Client: My target is a DUF7124 domain-containing protein. Where does my nanobody sit on it?

Target sequence: MSQSGGSTDMTLAFELSALKQLAKPGTAFAGARQWTEYVGVVSDEPTYVVTNFTRKRRIRQDFFSGPKSRADSLQSVKEQFDTERHVFVGIDDEDRELAERVDWEYLTLEAAAENADWEIAEADEPDPMPDEPERDDWP

Starting nanobody: QLQLVESGGGLVQAGGSMRLSCAASGSVGDYLMGWHRQAPGKQRELVAAIEGEYIDYDDSVKGRFTISRDNTKNTVYLQMNSLKVEDTAVYYCARQGDSFVDIVYWGQGTQVTVSS

Predicted starting complex, target first:
């Protein structure tokens, strides 16, 4: 039985590179809020890499990677957001092994995109545009 | 808790220069640091950011403002040259947080007023 609108008991984390493979990452991220309670981005990249991407796409996160490793970040998110499920969307075996190590559920981007009806972009999609939206939450 | 204290603001004539300082009670070296400003009746906007070797500026200040830091003093600077009346604002220093609970630390702000 699906639940109509509102929150679910789930925390969803995207690996940054997985999120970048979507044709419309901002739309997908915003749409995910219809079936997750908390959603954010996790990466080993420096913070500015993540914030440049999210600002250009008007993505508002409930959590993000700080200076910590992805493992520490995912563990901290799990401690902060006590939902029934914690789901990590990634690309490769390293991402899957990370999720298993910190006891997060794992989905490949392909599986998540199929389930949510997200379009995956071509491999050579352009980098984020240099022009960004007006002011935004920082970082 | 991390504290950020801005200083160096005040009154300056258009075309003049001013240097803001942000003294932190903890490390700034491996963190994304930023200067923001808020003019009366406007939303707060990012002016300049620094993380490691990464530096970025708002288009309105590029070429006139320089962000820098001294990790040994836990201090971030904003050198403002060729100041214009529209640069008048309260300037805030900010640092990314250590955790998802503490997302951003903000200073109290320092007033910069540019007179014609």
């Amino acid at each position: 039985m699906s639940q109509s609108g509102g929150s679910t008991d789930m925390t969803l984390a995207f690996e940054l590179s997985a999120l970048k493979q979507l044709a419309k990452p901002g739309t997908a991220f915003a749409g995910a809020r219809q079936w997750t309670e908390y959603v954010g981005v996790v990466s080993d990249e420096p913070t500015y890499v993540v914030t440049n991407f999210t600002r250009k796409r008007r993505i508002r996160q409930d959590f993000f990677s700080g200076p910590k490793s992805r493992a520490d970040s995912l563990q901290s998110v799990k401690e902060q957001f006590d939902t029934e499920r914690h789901v990590f969307v990634g690309i490769d075996d390293e991402d899957r092994e990370l999720a298993e190590r910190v006891d997060w559920e794992y989905l490949t981007l392909e599986a998540a995109a199929e389930n949510a009806d997200w379009e995956i972009a071509e491999a050579d999609e352009p980098d984020p545009m240099p022009d960004e939206p007006e002011r935004d939450d920082w970082p | 808790q991390l504290q950020l204290v801005e200083s160096g603001g005040g009154l300056v004539q258009a075309g003049g220069s001013m240097r803001l300082s942000c003294a932190a009670s903890g490390s700034v070296g491996d963190y994304l640091m930023g200067w923001h400003r808020q003019a009366p009746g406007k939303q707060r906007e990012l002016v300049a950011a620094i993380e490691g070797e990464y530096i970025d500026y708002d288009d309105s200040v590029k070429g006139r403002f320089t962000i820098s830091r001294d990790n040994t003093k836990n201090t971030v600077y904003l050198q403002m040259n060729s100041l214009k009346v529209e640069d008048t604002a309260v300037y805030y220093c900010a640092r990314q947080g250590d955790s998802f609970v503490d997302i951003v630390y903000w200073g109290q702000g320092t007033q910069v007023t540019v007179s014609s």

Consultant: The site spans helices and loops: target P46 to N52, F64 and P67, S76 and Q80, and the terminal W138 and P139. Numbering is sequential along each chain, with no antibody scheme. All structures and binding changes here are computed predictions, not observations.

Client: Is there any binding benefit from F100V+D102N? In CDR3, F100 rests on target S76, and D102 has no steady partner.

Consultant: Yes, a predicted benefit, so this becomes the working design. V100 fits against target S73, S76 and V77 and makes a backbone-to-backbone hydrogen bond with target F64, while N102 still has no steady contact. The smaller valine may let the loop settle closer, though neither swap is tested alone.

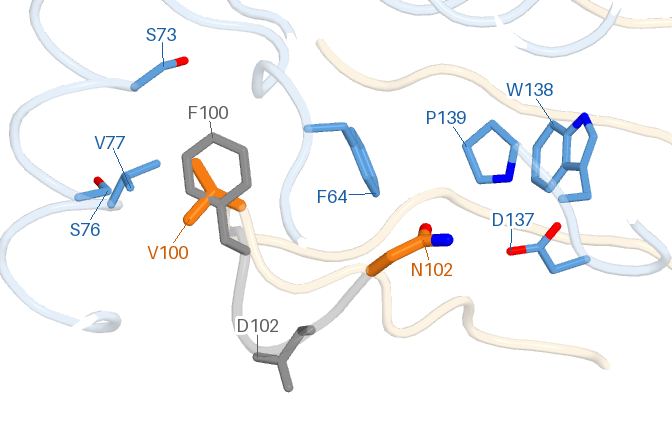
F100V+D102N near target F64, S73, S76 and V77, with old side chains gray, new ones orange and target residues blue. Here and below, any dashes link polar atoms that lie close in one sampled model; the text goes by what most predictions agree on, which may be fewer bonds.

Client: Would R95N make the binder better? This CDR3 arginine only grazes target W138.

Consultant: Probably not; it looks far worse, with no reliable bound pose predicted. So faint a contact doesn't explain the loss. Perhaps arginine supports the shape of CDR3.

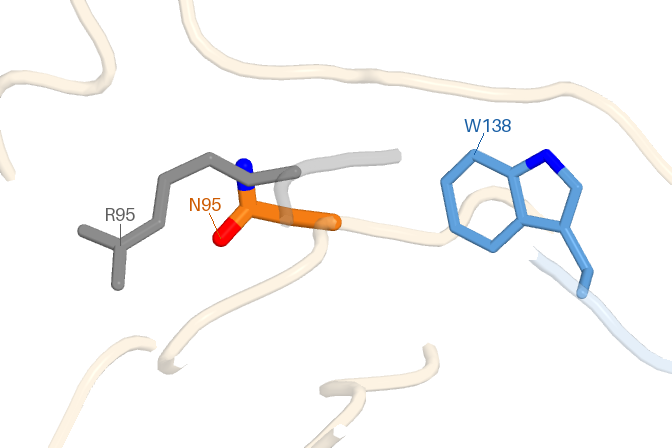
R95N beside target W138.

Client: Y54 in CDR2 lies against target Y48. Is Y54S beneficial, detrimental or neutral?

Consultant: Detrimental, and heavily so in the prediction. The nanobody has no convincing placement. Serine keeps a hydroxyl but lacks the ring and its reach, suggesting that the aromatic contact matters.

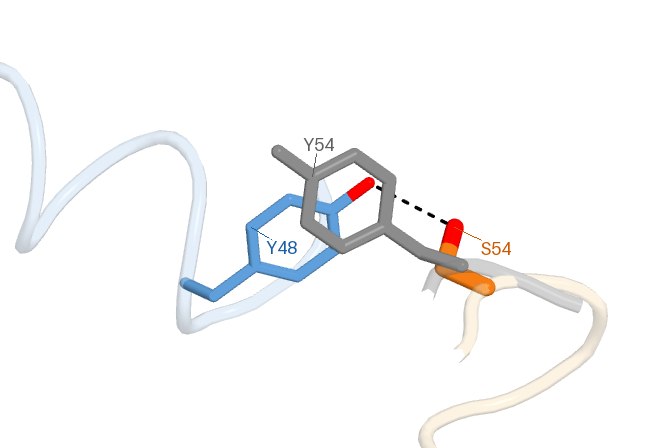
Y54S beside target Y48.

Client: Is binding diminished in the L32R+E51D variant? L32 in CDR1 touches target T47, Y48, W138 and P139. E51 in CDR2 touches target P46 and T47 and hydrogen-bonds to the backbone of T47 and Y48.

Consultant: Yes, predicted binding is greatly diminished, and no dependable pose emerges. Arginine brings charge into a largely nonpolar patch, and aspartate may be too short to reach that backbone. Either could be responsible.

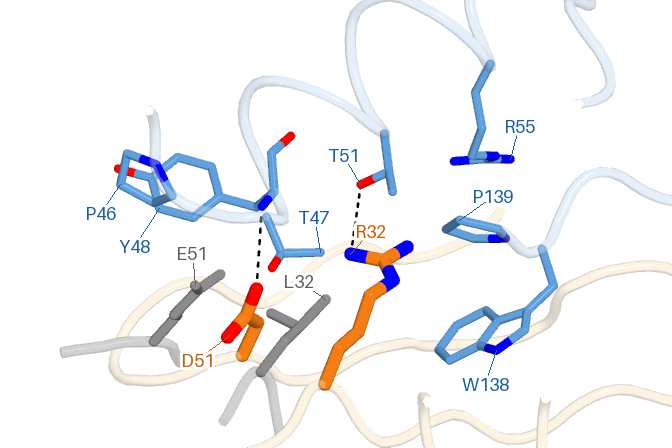
L32R+E51D near target P46, T47, Y48, W138 and P139.

Client: So if I introduce V100Y+N102L, does binding go down? V100 bonds to the target F64 backbone and meets target S73, S76 and V77; N102 has no regular partner.

Consultant: Yes, it is predicted to drop. Y100 touches target S76, V77 and Q80 but lacks the backbone bond. L102 reaches target Q61 and F64, while binder V101 loses target F81. The starting phenylalanine also lacks that bond, so a large ring at 100 may hold the loop away, though leucine could contribute to the drop.

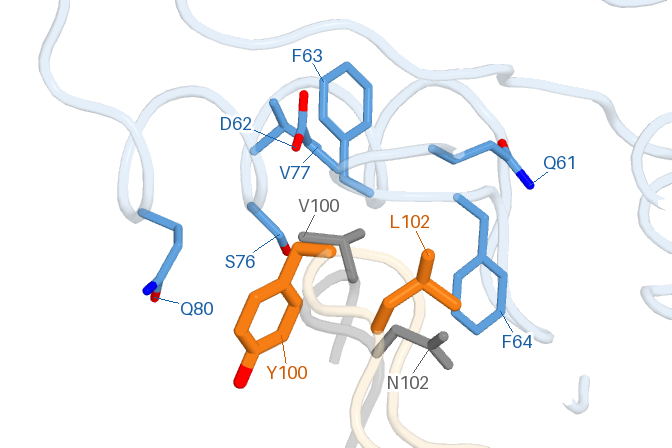
V100Y+N102L near target Q61, F64, S76, V77 and Q80.

Client: Assuming Y31K+D56L were built, would it beat the working design? Y31 in CDR1 leans on target P67; D56 in CDR2 makes no lasting target contact.

Consultant: Probably not; it is expected to fall far short, with no clear binding pose. Losing a tyrosine ring against proline is a plausible cause, but I can't separate that from replacing the charged D56 with leucine.

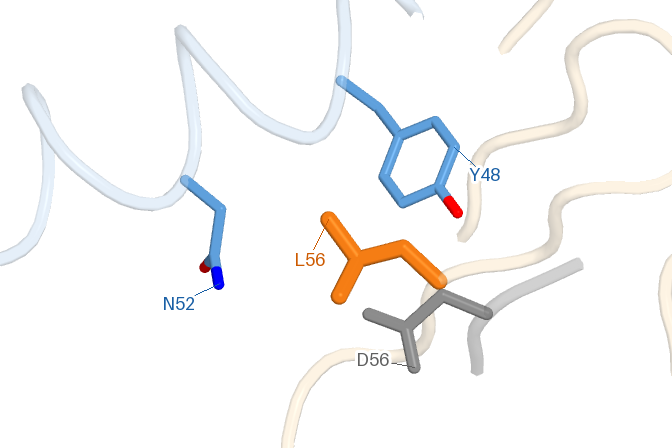
D56L near target Y48 and N52.

Client: Any binding benefit from L32Y? That CDR1 leucine sits among target T47, Y48, W138 and P139.

Consultant: Yes, a predicted benefit, and the swap joins the working design. Y32 keeps those partners and adds target T51, although binder V100 loses touch with target S73. The larger ring probably fills the space between the target's helix and tail more fully.

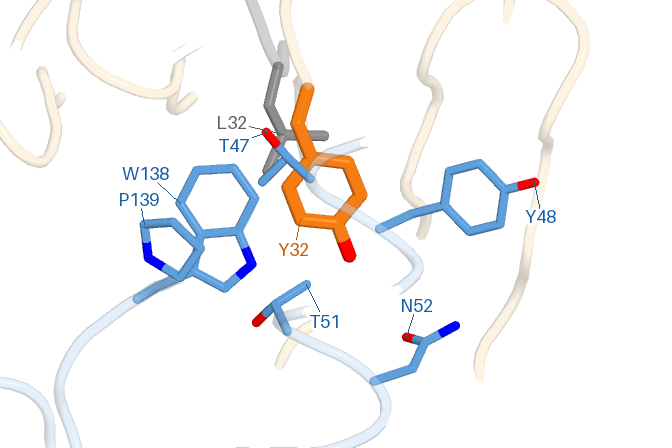
L32Y among target T47, Y48, T51, W138 and P139.

Client: Would E51Q+S99E improve the binder? E51 contacts target P46, T47 and Y48, bonding to the backbone of the latter two. S99 in CDR3 just brushes target F64 and K68.

Consultant: Probably, yes; predicted binding improves, and both swaps carry forward. Q51 keeps the backbone bonds but leaves target P46, and E99 only skims target F64, G66, K68, S76 and Q80. Elsewhere, binder V100 gains target F64 and S73, and binder N102 gains F64. Binder I103, V104 and W106 lose target F64, P139 and W138, respectively. The gain may come from CDR3 settling differently, but neither swap can take sole credit.

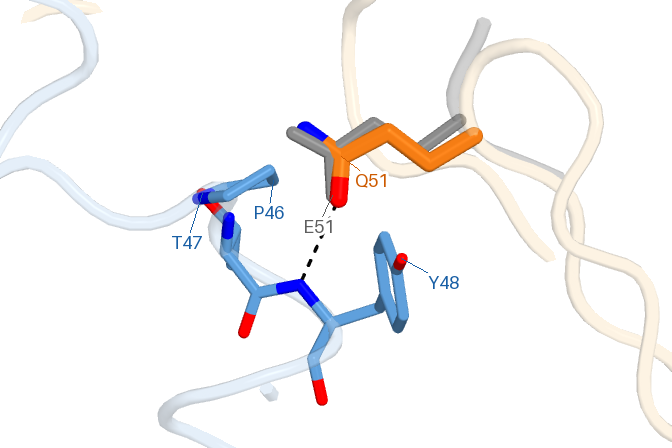
E51Q beside target P46, T47 and Y48.

Client: Choose one label for Y32Q+Y54L: beneficial, detrimental or neutral. Y32 spans target T47, Y48, T51, W138 and P139; Y54 touches target Y48 and hydrogen-bonds to target N52.

Consultant: Detrimental, by a wide predicted margin. There is no trustworthy pose to inspect. Both rings are gone, and leucine's side chain cannot hydrogen-bond, which probably weakens the hold on that helix.

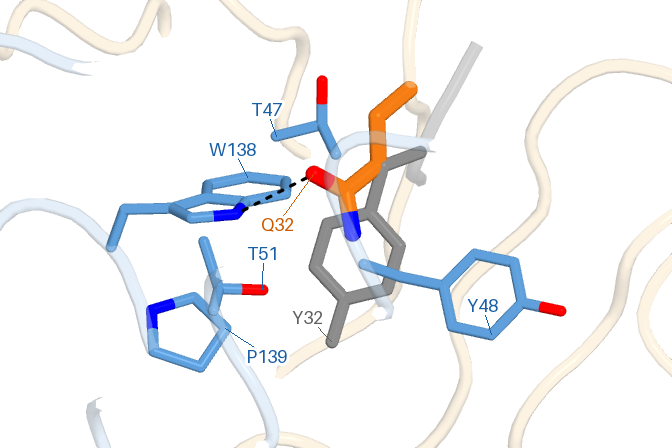
Y32Q among target T47, Y48, T51, W138 and P139.

Client: Is binding diminished with Q51D+V100P? Q51 bonds to the backbone of target T47 and Y48. V100 bonds to that of target F64 and nestles against F64, S73, S76 and V77.

Consultant: Yes, sharply diminished in the prediction, which leaves the pose unresolved. Aspartate at 51 again appears in a poor variant, consistent with too short a reach. But proline also restricts the CDR3 backbone, so the cause stays open.

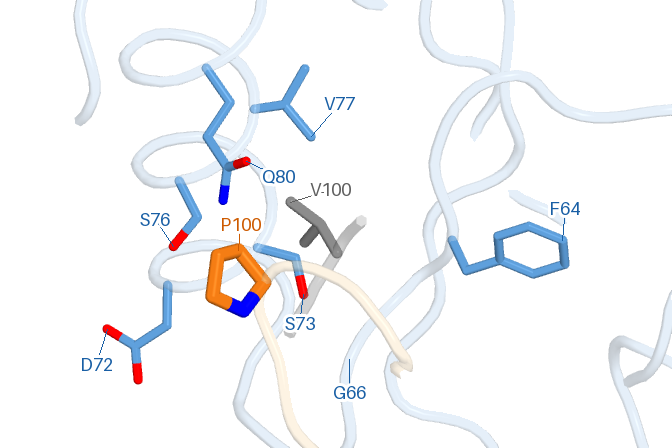
V100P near target F64, S73, S76 and V77, with the variant laid onto the earlier design's pose.

Client: If I introduce Q51E+N102F, does binding go down? Q51 holds the backbone of target T47 and Y48, while N102 now touches target F64 and hydrogen-bonds to the backbone of target W138.

Consultant: Yes, computed binding drops steeply. E51 keeps the backbone bonds and regains target P46. F102 lies along target Q61, D62, F63 and F64 but loses the bond to W138. Since earlier working designs tolerate glutamate, I suspect the phenylalanine, though this pair doesn't isolate it. Touching more residues need not mean a better fit.

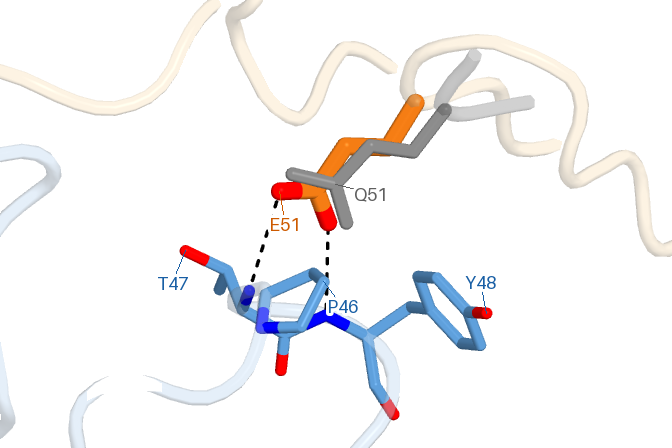
Q51E beside target P46, T47 and Y48.

Client: If Y32K+A94L were built, would it outdo the working design? Y32 bridges the target's T47 helix and its tail, and A94 in CDR3 touches target W138.

Consultant: Probably not; it is predicted to fall far short. The pose shifts. Both new residues touch target W138, and salt bridges link K32 to target D137 and binder D56 to target R135. However, binder Q51 loses its backbone bonds, and binder L46 trades target W138 for R135. The new charge pairs apparently cannot make up for the lost anchors.

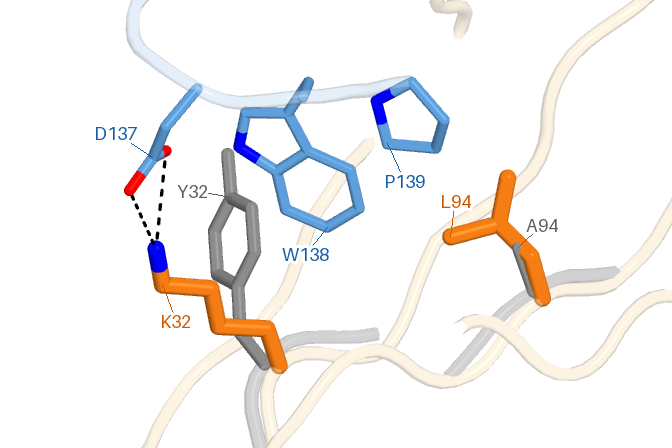
Y32K+A94L near target D137, W138 and P139, with the old binder laid onto the new pose.

Client: Is there any benefit from Y32L+Y54L? Both tyrosines touch target Y48, with Y32 also on target T47, T51, W138 and P139, and Y54 bonded to target N52.

Consultant: None. It's a large predicted liability. L32 retains only target Y48 and W138, and L54 moves to target P46. Binder A49 and D56 pick up target Y48, D56 with a hydrogen bond. Leucine at 32 is already known to rank below tyrosine, and losing the ring and hydroxyl at 54 likely adds to the cost.

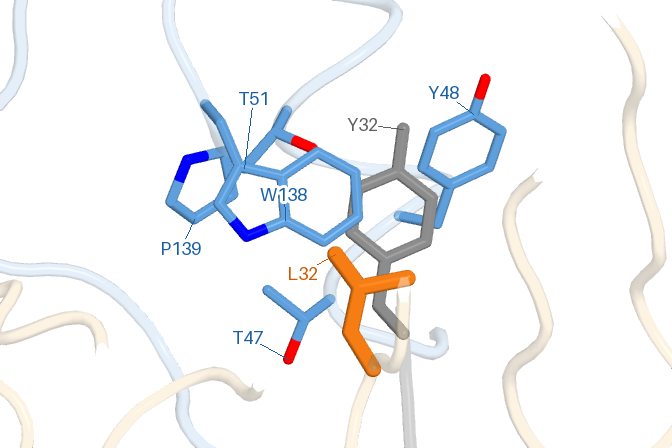
Y32L among target T47, Y48, T51, W138 and P139.

Client: Would V100P+N102V make the binder better? Both old residues touch target F64. V100 also meets target S73, S76 and V77, and N102 bonds to the target W138 backbone.

Consultant: Probably not; predicted binding looks worse. P100 keeps the backbone bond with target F64 but fits against only S76 and V77. V102 has no steady partner, though binder I103 and V104 gain target P139. Thinner packing at 100, the lost bond at 102, or both could explain it.

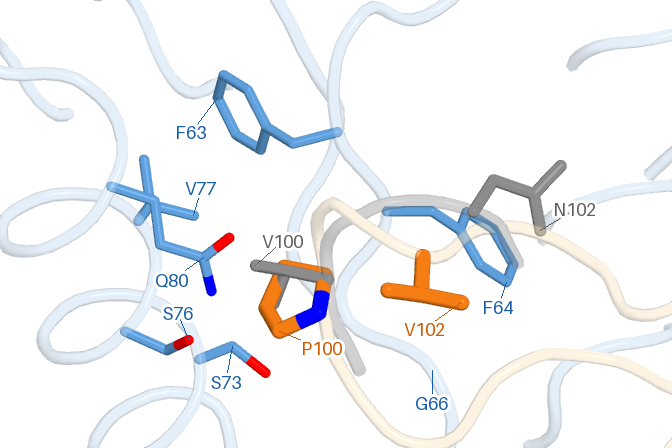
V100P+N102V near target F64, S73, S76 and V77.

Client: Which label fits M33E: beneficial, detrimental or neutral? This CDR1 methionine has only glancing contact with target W138.

Consultant: Detrimental, according to the prediction. E33 is just as marginal against target W138. Binder V104 gains target P139, but binder N102 loses both target F64 and its bond to W138. The effect seems indirect, perhaps because the new charge unsettles the neighboring CDR3.

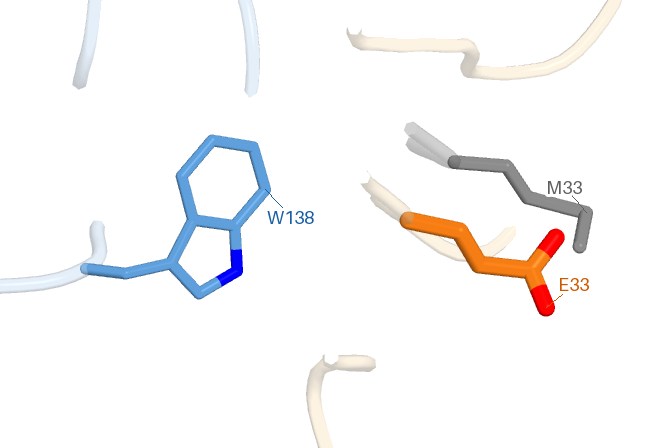
M33E beside target W138.

Client: Is binding diminished in the R95Q+V101Q variant? In CDR3, R95 hardly reaches target W138, while V101 rests on target Q80 and F81.

Consultant: Yes, it is expected to be much weaker, and no credible pose appears. That echoes R95N and fits a structural role for arginine, although making position 101 polar could also spoil its contact with target F81.

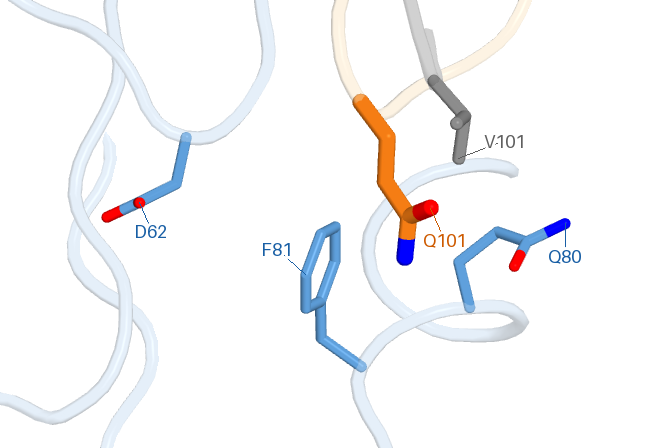
V101Q near target D62, Q80 and F81.

Client: So if I introduce Y32E+Y54M, does binding go down? Y32 lies between the target's T47 helix and tail, and Y54 engages target Y48 and N52.

Consultant: Yes, it drops a long way in the prediction, with no well-defined placement. Glutamate probably suits the nonpolar surroundings of position 32 poorly, and methionine offers neither ring nor hydroxyl at 54. Their separate effects are unknown.

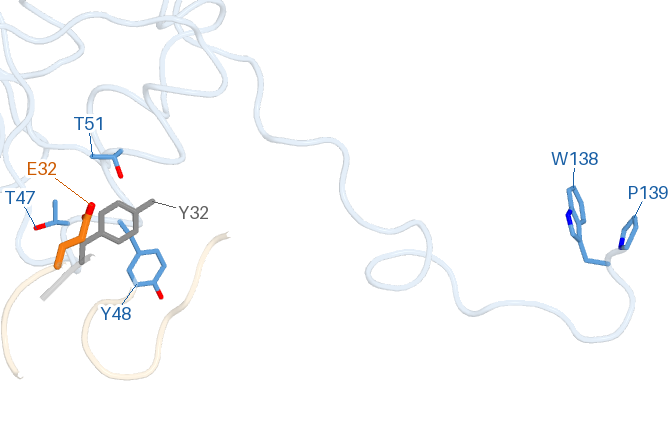
Y32E among target T47, Y48, T51, W138 and P139.

Client: Which design ranks best overall?

Consultant: The one carrying L32Y+E51Q+S99E+F100V+D102N. It is predicted to bind far better than the start, with moderate confidence in the modelled interface.

Its sequence: QLQLVESGGGLVQAGGSMRLSCAASGSVGDYYMGWHRQAPGKQRELVAAIQGEYIDYDDSVKGRFTISRDNTKNTVYLQMNSLKVEDTAVYYCARQGDEVVNIVYWGQGTQVTVSS

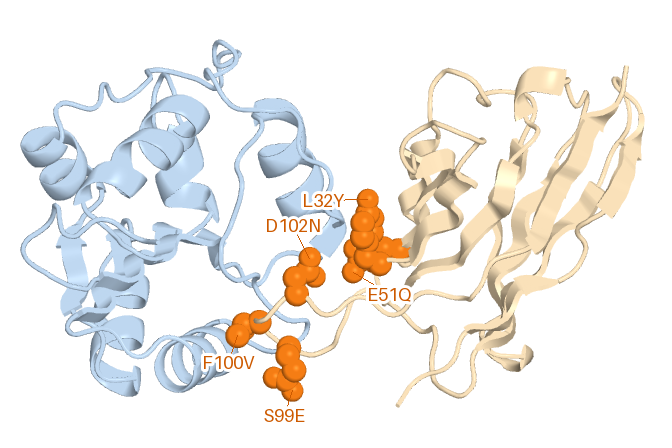
The whole final complex, with the target pale blue, the binder pale orange and side chains that differ from the start as orange spheres.

Client: What does this target want from a binder?

Consultant: At the target's T47 helix, the predictions favor tyrosine at binder 32, bridging to the tail, and at 54, meeting target Y48 and N52. Binder 51 seems to need the reach of glutamine or glutamate for its backbone bonds, with glutamine in the best design. Binder Q96 bonds to target T47, and binder Y31 covers target P67.

In CDR3, they favor compact valine at 100, against target F64 and the S76 helix, and valine at 101, against target Q80 and F81. Polar asparagine at 102 bonds to the backbone of target W138, which binder H36, L46, A94 and V104 also surround. Binder R95 and M33 are worth keeping despite their minimal contact.

The predictions argue against removing the binder's tyrosines at 31, 32 or 54, and against charge at 32, aspartate at 51, aromatics or proline at 100, and hydrophobic residues at 102. Most of that rests on paired swaps, so the firmest single-position evidence is for Y32, M33, Y54 and R95.